A nanobody against a bacterial immunity protein 45 domain

The surface we are looking at brings together loops rich in ring-shaped side chains, a short stretch of strand and a small helix. It belongs to our target, a bacterial immunity protein 45 domain-containing protein, and the binder covering it is a nanobody of 125 residues. Nothing here has been measured in a lab: both the structures and the outcomes are computed predictions.

Target sequence: MTWVKIKDYRRATLNAGTVFRFPAQVPFESIVDWMLMEDSISDSGFSLFCVSGYHSGQVELRLPAEAKTETNRSIMTRWVCENWQQWIYTHAKVSDVWIREGYSAPEVLPDKNALEN

Starting nanobody: EVQLVESGGGLVQPGGSLRLSCAASGFTSSDYIMAWFRQAPGKEREGVSGIDTGRGYTYYADSVKGRFTISSDNAKNTVYLQMNSLRPEDTAVYYCARYRFGRTPPLPDGGFDYWGKGTLVTVSS

Folding the sequences together gives this model.
Amino acid sequence: MTWVKIKDYRRATLNAGTVFRFPAQVPFESIVDWMLMEDSISDSGFSLFCVSGYHSGQVELRLPAEAKTETNRSIMTRWVCENWQQWIYTHAKVSDVWIREGYSAPEVLPDKNALEN
Amino acid sequence: EVQLVESGGGLVQPGGSLRLSCAASGFTSSDYIMAWFRQAPGKEREGVSGIDTGRGYTYYADSVKGRFTISSDNAKNTVYLQMNSLRPEDTAVYYCARYRFGRTPPLPDGGFDYWGKGTLVTVSS
Repeated sequence: MTWVKIKDYRRATLNAGTVFRFPAQVPFESIVDWMLMEDSISDSGFSLFCVSGYHSGQVELRLPAEAKTETNRSIMTRWVCENWQQWIYTHAKVSDVWIREGYSAPEVLPDKNALEN
Repeated sequence: EVQLVESGGGLVQPGGSLRLSCAASGFTSSDYIMAWFRQAPGKEREGVSGIDTGRGYTYYADSVKGRFTISSDNAKNTVYLQMNSLRPEDTAVYYCARYRFGRTPPLPDGGFDYWGKGTLVTVSS
């Protein structure tokens, strides 16, 4: 559950639920989180959708067949690193991209009394 | 065909105001995120402001917050950028652009599929 620079990530593959955090420009806030998601529309079977801020819930782009691993339902880490600026987001250097392997819910439901503070 | 035509640029003194217009044709602008970008000589193009009329959101770069206001007139299919308290560092060519969700790369311009030709704003004494 720890953020790591994508260039330092040890696994060769990225699975659905992986979150990319990177600096952005309008129409995004200055930092955005996009999640890798399986879909039936994309040539790779994967897309990135925004999970942060005002863009939350929007599919931002669909990944090409070249990004997918041949043997697993996953995306190649190397493809993402090599193609970040051309394919994913031009305005952020790949050196500024952080990832985490998933999104976790907290262990307890929100406390109604705490929300009233 | 999709077209975006900017107007309203010109020469203005520091502290002055200008209103830019982006007239859209070939599509309904309120169905998209519409945005303003600017590019000063020797610098990279940067995002200035955006509007999503359908979701009711406006977006601003930190450098223009409080000075610039984006708005739309859906009956005229036009987006506006009101620029107040202009500074010399606001000097740039200003571009209108349309954002496309769910794009299939490559789109080197960060998900914006149509751009106007730009209008020059010069802030100089």

Numbering runs sequentially along each chain, with no antibody scheme. Every substitution is in the binder, and each variant is made from the running best and compared with it, beginning with the starting nanobody.

1. With p.Gly50Ala/p.Phe101Arg/p.Arg103Phe/p.Pro108Gly, the predicted association with the target seems to hold. In CDR3, Arg101 gives up the phenylalanine's packing on target His55, Gln58 and Glu60. Phe103 packs on target Val59 and Arg62 and keeps the backbone pairing with Arg62, but loses the arginine's hydrogen bonds to target Glu60, Trp87 and Ile88. Binder Gly102 and position 108 lose hydrogen bonds too, while position 50 still only grazes the target. The contacts do not explain why so much loss is tolerated. We keep the starting design.

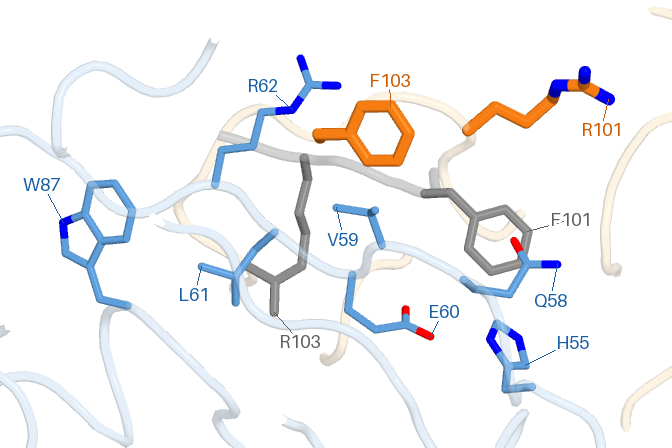
Here are p.Arg103Phe and p.Phe101Arg near target His55, Gln58 to Arg62 and Trp87, with old side chains gray, new ones orange and target residues blue. In every panel, a dashed line is a polar contact in that particular model; a bond that most other predictions lack is treated as absent in the text.

2. As a variant of the running best, p.Tyr59His/p.Tyr99Pro/p.Pro106Val/p.Asp109Glu is predicted to be a weaker binder. It has no reliable pose, so we can only ask what is removed. Binder Tyr59 lies on target Pro27 and Tyr54, Pro106 lies on target Trp87, and Asp109 is peripheral. Binder Tyr99 packs on target Pro27, Phe28 and His55 and hydrogen bonds to Glu60. Proline has neither its aromatic ring nor its hydroxyl, though any of these substitutions could contribute.

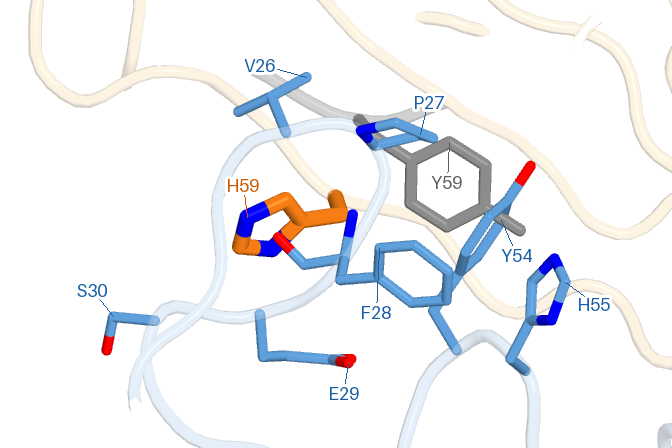
The substitution p.Tyr59His is shown with target Val26 to Ser30, Tyr54 and His55.

3. For p.Arg55Asn/p.Tyr99Ala, the model expects binding to fall sharply, and it cannot place the nanobody with confidence. In CDR2, Arg55 hydrogen bonds to the backbone of target Tyr54, which the shorter asparagine may not reach. Alanine at binder position 99 leaves only a methyl group where a ring meets the target's loops. Either loss could matter.

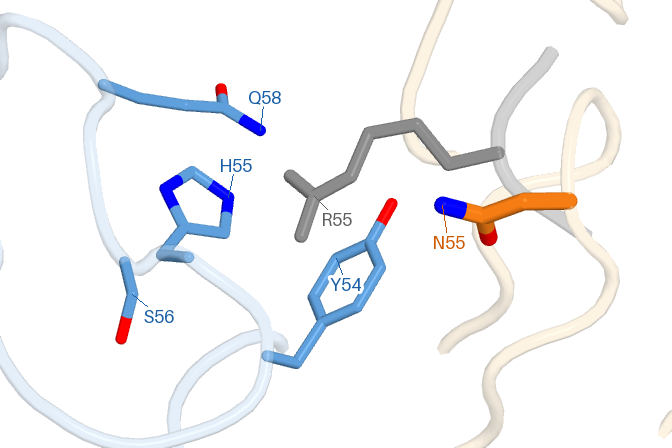
We see p.Arg55Asn beside target Tyr54, His55, Ser56 and Gln58.

4. With p.Tyr99Ile/p.Pro108Gln, the modelled association seems to deteriorate, and the pose is again uncertain. Isoleucine is hydrophobic, but it is not flat and cannot hydrogen bond to target Glu60. Binder Pro108 bonds to target Thr90 through its backbone, and was replaced in the first variant without net cost, so suspicion falls more on position 99.

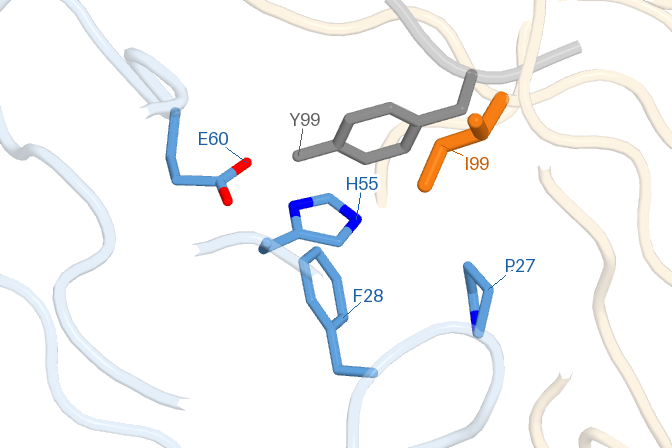
This view places p.Tyr99Ile among target Pro27, Phe28, His55 and Glu60.

5. The variant p.Tyr57Arg/p.Tyr99Gln/p.Phe101Arg/p.Pro106Gly is expected to bind more weakly than the running best. Rings disappear from binder positions facing target Tyr54, His55 and Trp87. Glutamine at 99 could in principle hydrogen bond to target Glu60, but offers little flat surface for packing. Without a trustworthy pose, we cannot divide the blame.

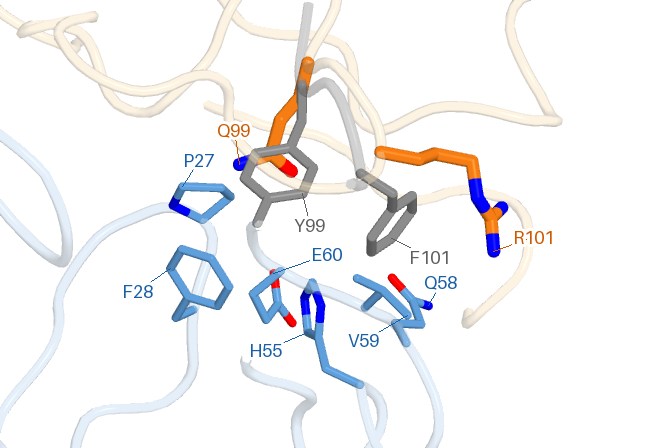
Both p.Tyr99Gln and p.Phe101Arg appear with target Pro27, Phe28, His55 and Gln58 to Glu60.

6. For p.Tyr99Thr/p.Pro108Ser, the model expects a steep fall in binding and settles on no pose. Serine loosens the binder's backbone beside target Thr90. Threonine keeps a hydroxyl at 99, but holds it close to the backbone, probably too far from target Glu60. The starting design remains our running best.

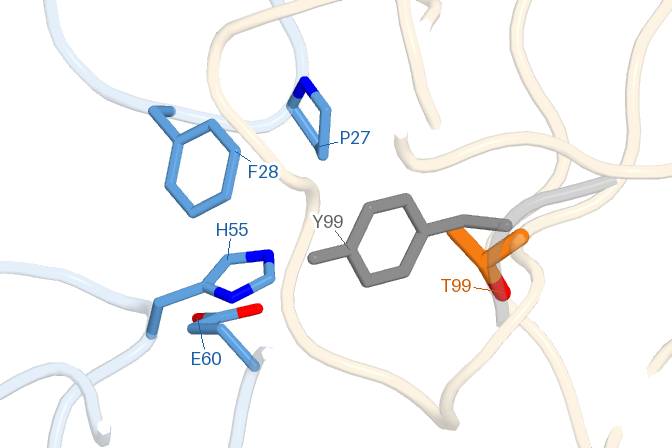
Laid onto the earlier design's pose, p.Tyr99Thr is drawn with target Pro27, Phe28, His55 and Glu60.

7. With p.Asp52Asn/p.Tyr59His/p.Pro105Gly/p.Phe112Tyr, the predicted association seems to improve. In CDR2, His59 keeps the tyrosine's contacts with target Pro27 and Tyr54 and adds Phe28 and Glu29, so a smaller, polar ring may fit this loop better. Binder Asn52 sheds a negative charge but still makes no lasting contact, Gly105 largely lets go of target Trp87, and Tyr112 stays on target Pro27. Elsewhere, binder Ala35, Arg55 and Thr104 gain contacts with target Pro27, Ser56 and Arg62, respectively. The credit belongs to the set, which becomes the running best.

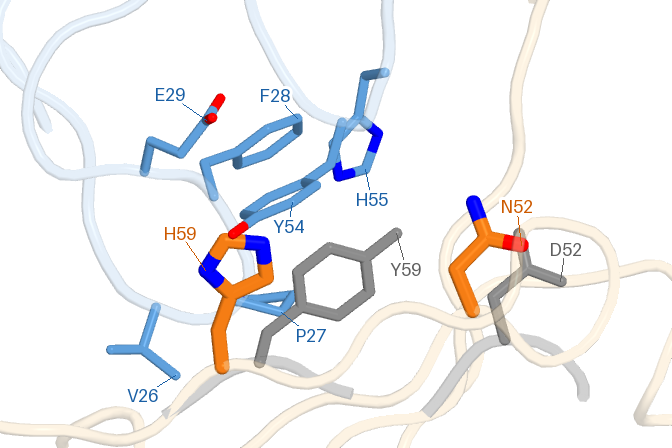
Here p.Tyr59His and p.Asp52Asn are shown with target Val26 to Glu29, Tyr54 and His55.

8. As a variant of the running best, p.Tyr99Met/p.Arg100Asn is a weaker binder in the prediction. This time we have a pose to read. Binder Met99 packs on target Phe28 and His55, but the tyrosine's hydrogen bond to Glu60 is gone, and Asn100 loses the arginine's faint contact with that same glutamate. Packing alone, we may infer, does not replace tyrosine, although position 100 could share the cost.

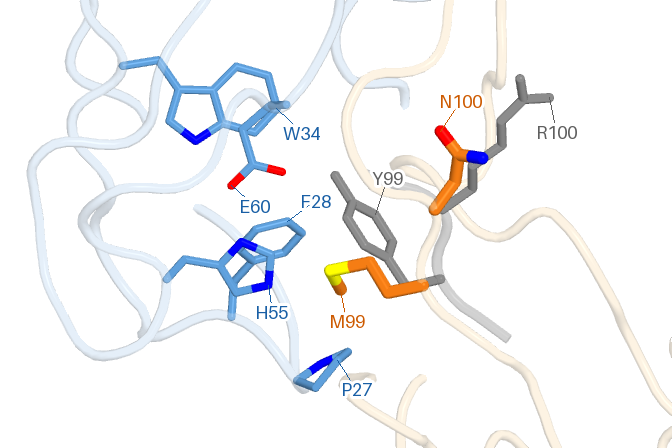
The pair p.Tyr99Met and p.Arg100Asn is drawn with target Pro27, Phe28, Trp34, His55 and Glu60.

9. For p.Ala35Trp/p.Gly102Ala/p.Pro106Trp/p.Gly110Trp, the model expects binding to fall a long way, with no dependable pose. Tryptophans replace small binder residues next to target Pro27, Trp87 and Thr90. Binder Gly102 pairs backbone to backbone with target Val59 and Glu60, where even a methyl group might interfere. Crowding is a plausible explanation, but we cannot locate it.

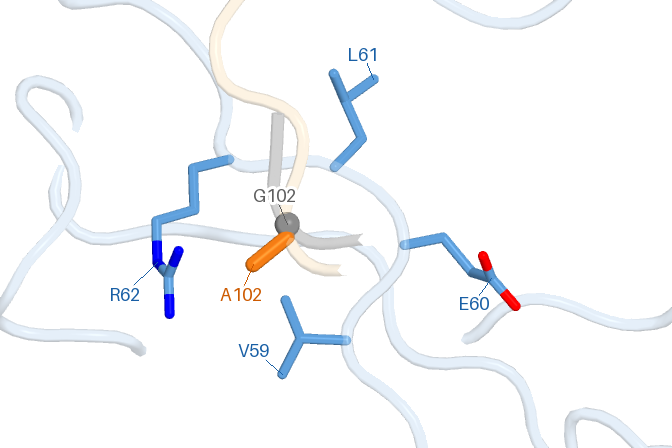
We look at p.Gly102Ala alongside target Val59, Glu60, Leu61 and Arg62.

10. With p.Pro106Gly, the computed association seems to deteriorate. As a lone substitution, this one is easier to interpret. The binder's proline rests on target Trp87, whereas glycine only brushes it and Gln86. Neighbouring binder Leu107 gains backbone hydrogen bonds to target Gln86 and Thr90, yet these do not compensate. Proline probably supplies both a ring against the tryptophan and stiffness in CDR3.

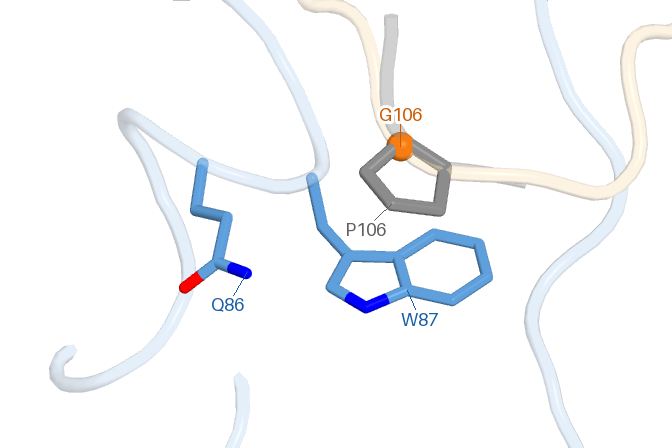
This close-up shows p.Pro106Gly with target Gln86 and Trp87.

11. The variant p.Ala35Lys/p.Tyr57Met/p.Arg103Gln/p.Thr104Trp is predicted to be a far weaker binder than the running best, and its placement is unresolved. Binder Lys35 brings a charge to where alanine meets target Pro27, and Met57 replaces the ring on target Tyr54. Gln103 shortens a residue that spans the target's strand and helix, while Trp104 adds bulk by target Arg62. Since phenylalanine was tolerated at 103 earlier, we should not assume that losing arginine is the cause.

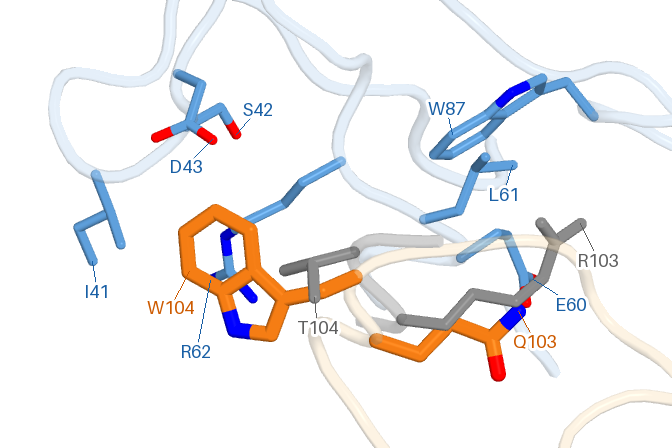
Shown are p.Arg103Gln and p.Thr104Trp with target Ile41 to Asp43, Glu60 to Arg62 and Trp87.

12. For p.Gly50Met/p.Pro106Ile, the model expects binding to fall. Binder Met50 packs on target Val26 and Pro27, which glycine hardly reaches, but binder Ala35 and His59 lose their hold on Pro27. Binder Ile106 keeps contact with target Trp87 and adds Gln86. The methionine may be displacing its neighbours, and isoleucine lacks proline's backbone constraint.

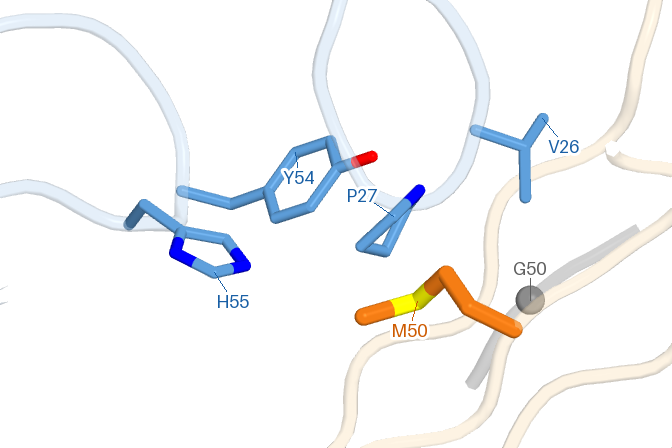
Here p.Gly50Met appears with target Val26, Pro27, Tyr54 and His55.

13. With p.Tyr57Ser, the predicted association seems to improve greatly. In CDR2, serine still packs on target Tyr54, as the tyrosine did. Binder Arg55 gains a hydrogen bond to the backbone of target Gly53, while His59 comes off target Pro27. Perhaps the smaller residue lets CDR2 settle against the target's loop, although these modest contact changes hardly explain so large a gain. This is our new running best.

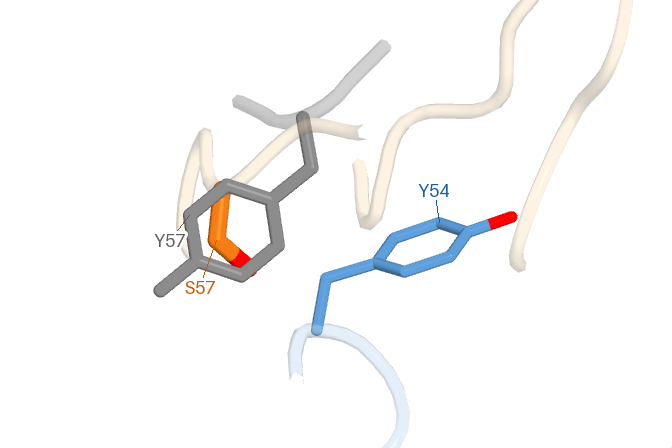
The substitution p.Tyr57Ser is drawn next to target Tyr54.

14. As a variant of the running best, p.Leu107Val is predicted to be about equally effective. The binder's leucine merely skims target Thr90. Valine also comes near the helix from target Gln85 to Ile88, but makes no firm contact, and binder Arg55 loses its bond to target Gly53. We stay with leucine.

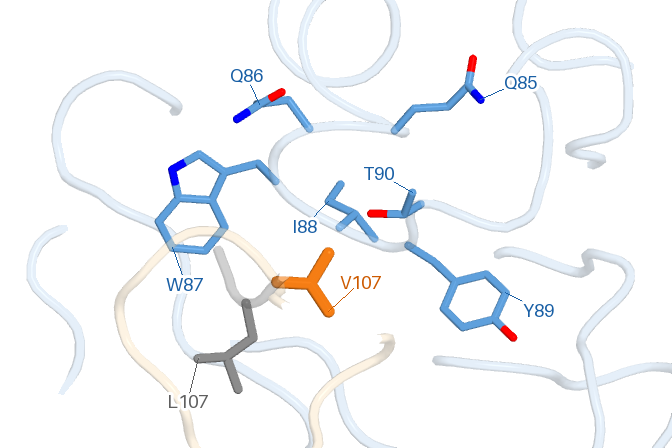
This view shows p.Leu107Val with the target stretch from Gln85 to Thr90.

15. For p.His59Tyr/p.Pro106Leu, the model expects binding to drop heavily. In the running best, binder His59 packs on target Phe28 and hydrogen bonds to its backbone. Tyrosine loses both interactions, keeping only target Glu29 and Tyr54. Binder Leu106 touches target Gln86 and Trp87, and Arg55 lets go of target Gly53. The result fits a preference for histidine at 59, but proline at 106 is lost as well, so the two effects are entangled.

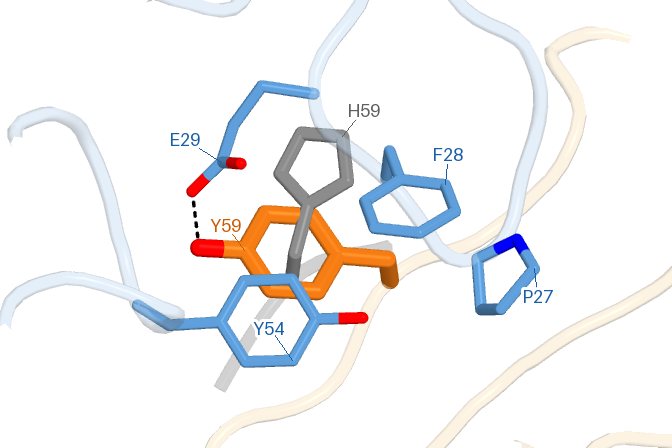
We see p.His59Tyr with target Pro27, Phe28, Glu29 and Tyr54.

16. With p.Phe101Arg/p.Tyr112Phe, the modelled association seems to deteriorate badly. Binder Phe101 packs on target Val59, which arginine scarcely contacts, while either ring at 112 sits on target Pro27. CDR3 gains contacts with target Gln86 and Thr90, but binder Arg55 loses its bonds to target Gly53 and Tyr54. Both Arg101 and Phe112 were present in the first variant, which held its ground, so their cost apparently depends on the surrounding sequence.

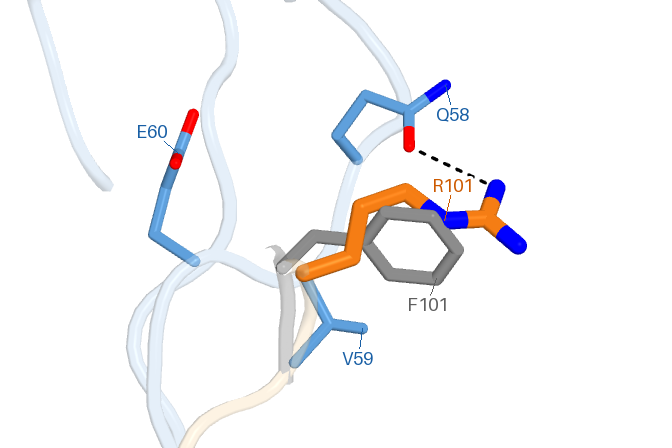
Here p.Phe101Arg is shown with target Gln58, Val59 and Glu60.

17. As a variant of the running best, p.Arg100Pro/p.Leu107Val is predicted to be a stronger binder. Binder Pro100, like the arginine, is only lightly in touch with the target. Val107, however, now pairs backbones with target Gln86 and packs on Gln86, Trp87 and Ile88. Binder Pro106 also reaches Gln86, while Gly102 gives up its bond to target Glu60. Valine alone changed little, so the proline appears to make the difference, perhaps by shaping CDR3 so that valine meets the helix. We carry both forward.

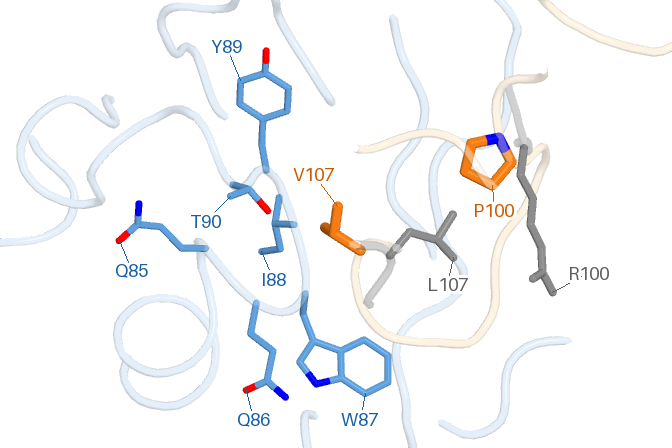
The substitutions p.Leu107Val and p.Arg100Pro are viewed with target Gln85 to Thr90.

That gives us the overall best, p.Asp52Asn/p.Tyr57Ser/p.Tyr59His/p.Arg100Pro/p.Pro105Gly/p.Leu107Val/p.Phe112Tyr. It is predicted to bind far better than the start, with a confidently modelled interface.

Final nanobody: EVQLVESGGGLVQPGGSLRLSCAASGFTSSDYIMAWFRQAPGKEREGVSGINTGRGSTHYADSVKGRFTISSDNAKNTVYLQMNSLRPEDTAVYYCARYPFGRTGPVPDGGYDYWGKGTLVTVSS

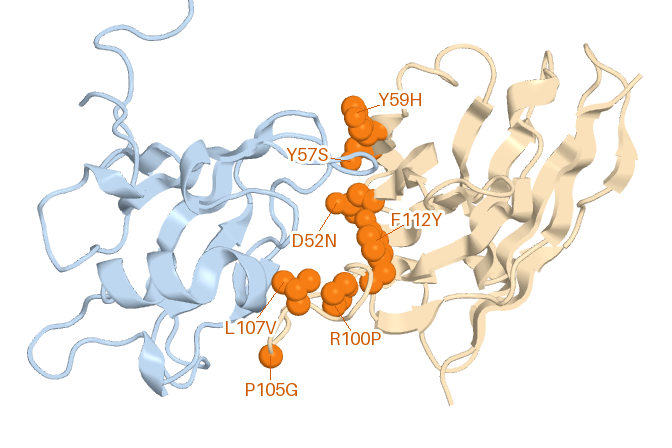
The whole final complex shows the target in pale blue, the binder in pale orange and the side chains that differ from the start as orange spheres.

So what does this target want? Along its loops, at Pro27 to Glu29 and around Tyr54, the predictions favor a compact, polar CDR2. Serine at binder position 57 is the clearest single gain, and in the final model it hydrogen bonds to the backbone of target Tyr54, as does binder Asn52. Binder Arg55 and His59 reach the target's backbone too, while Ala35, Phe37 and Tyr112 cover target Pro27.

In CDR3, the predictions favor tyrosine at 99, with a ring for target Phe28 and His55 and a hydroxyl for Glu60. Every variant replacing it fares worse, though none replaces it alone. Binder Phe101 packs beside the target's strand, Gly102 and Arg103 pair backbone to backbone from target Val59 to Arg62, and Pro106 and Val107 cover the helix at Trp87, apparently helped by Pro100.

The predictions argue against giving up Tyr99 or Pro106 and against returning to tyrosine at 57. More tentatively, they discourage large side chains at binder positions 35 and 50, and arginine at 101 in the later designs. Extra contacts are not enough in themselves, since several variants gain them and are still predicted to bind more weakly.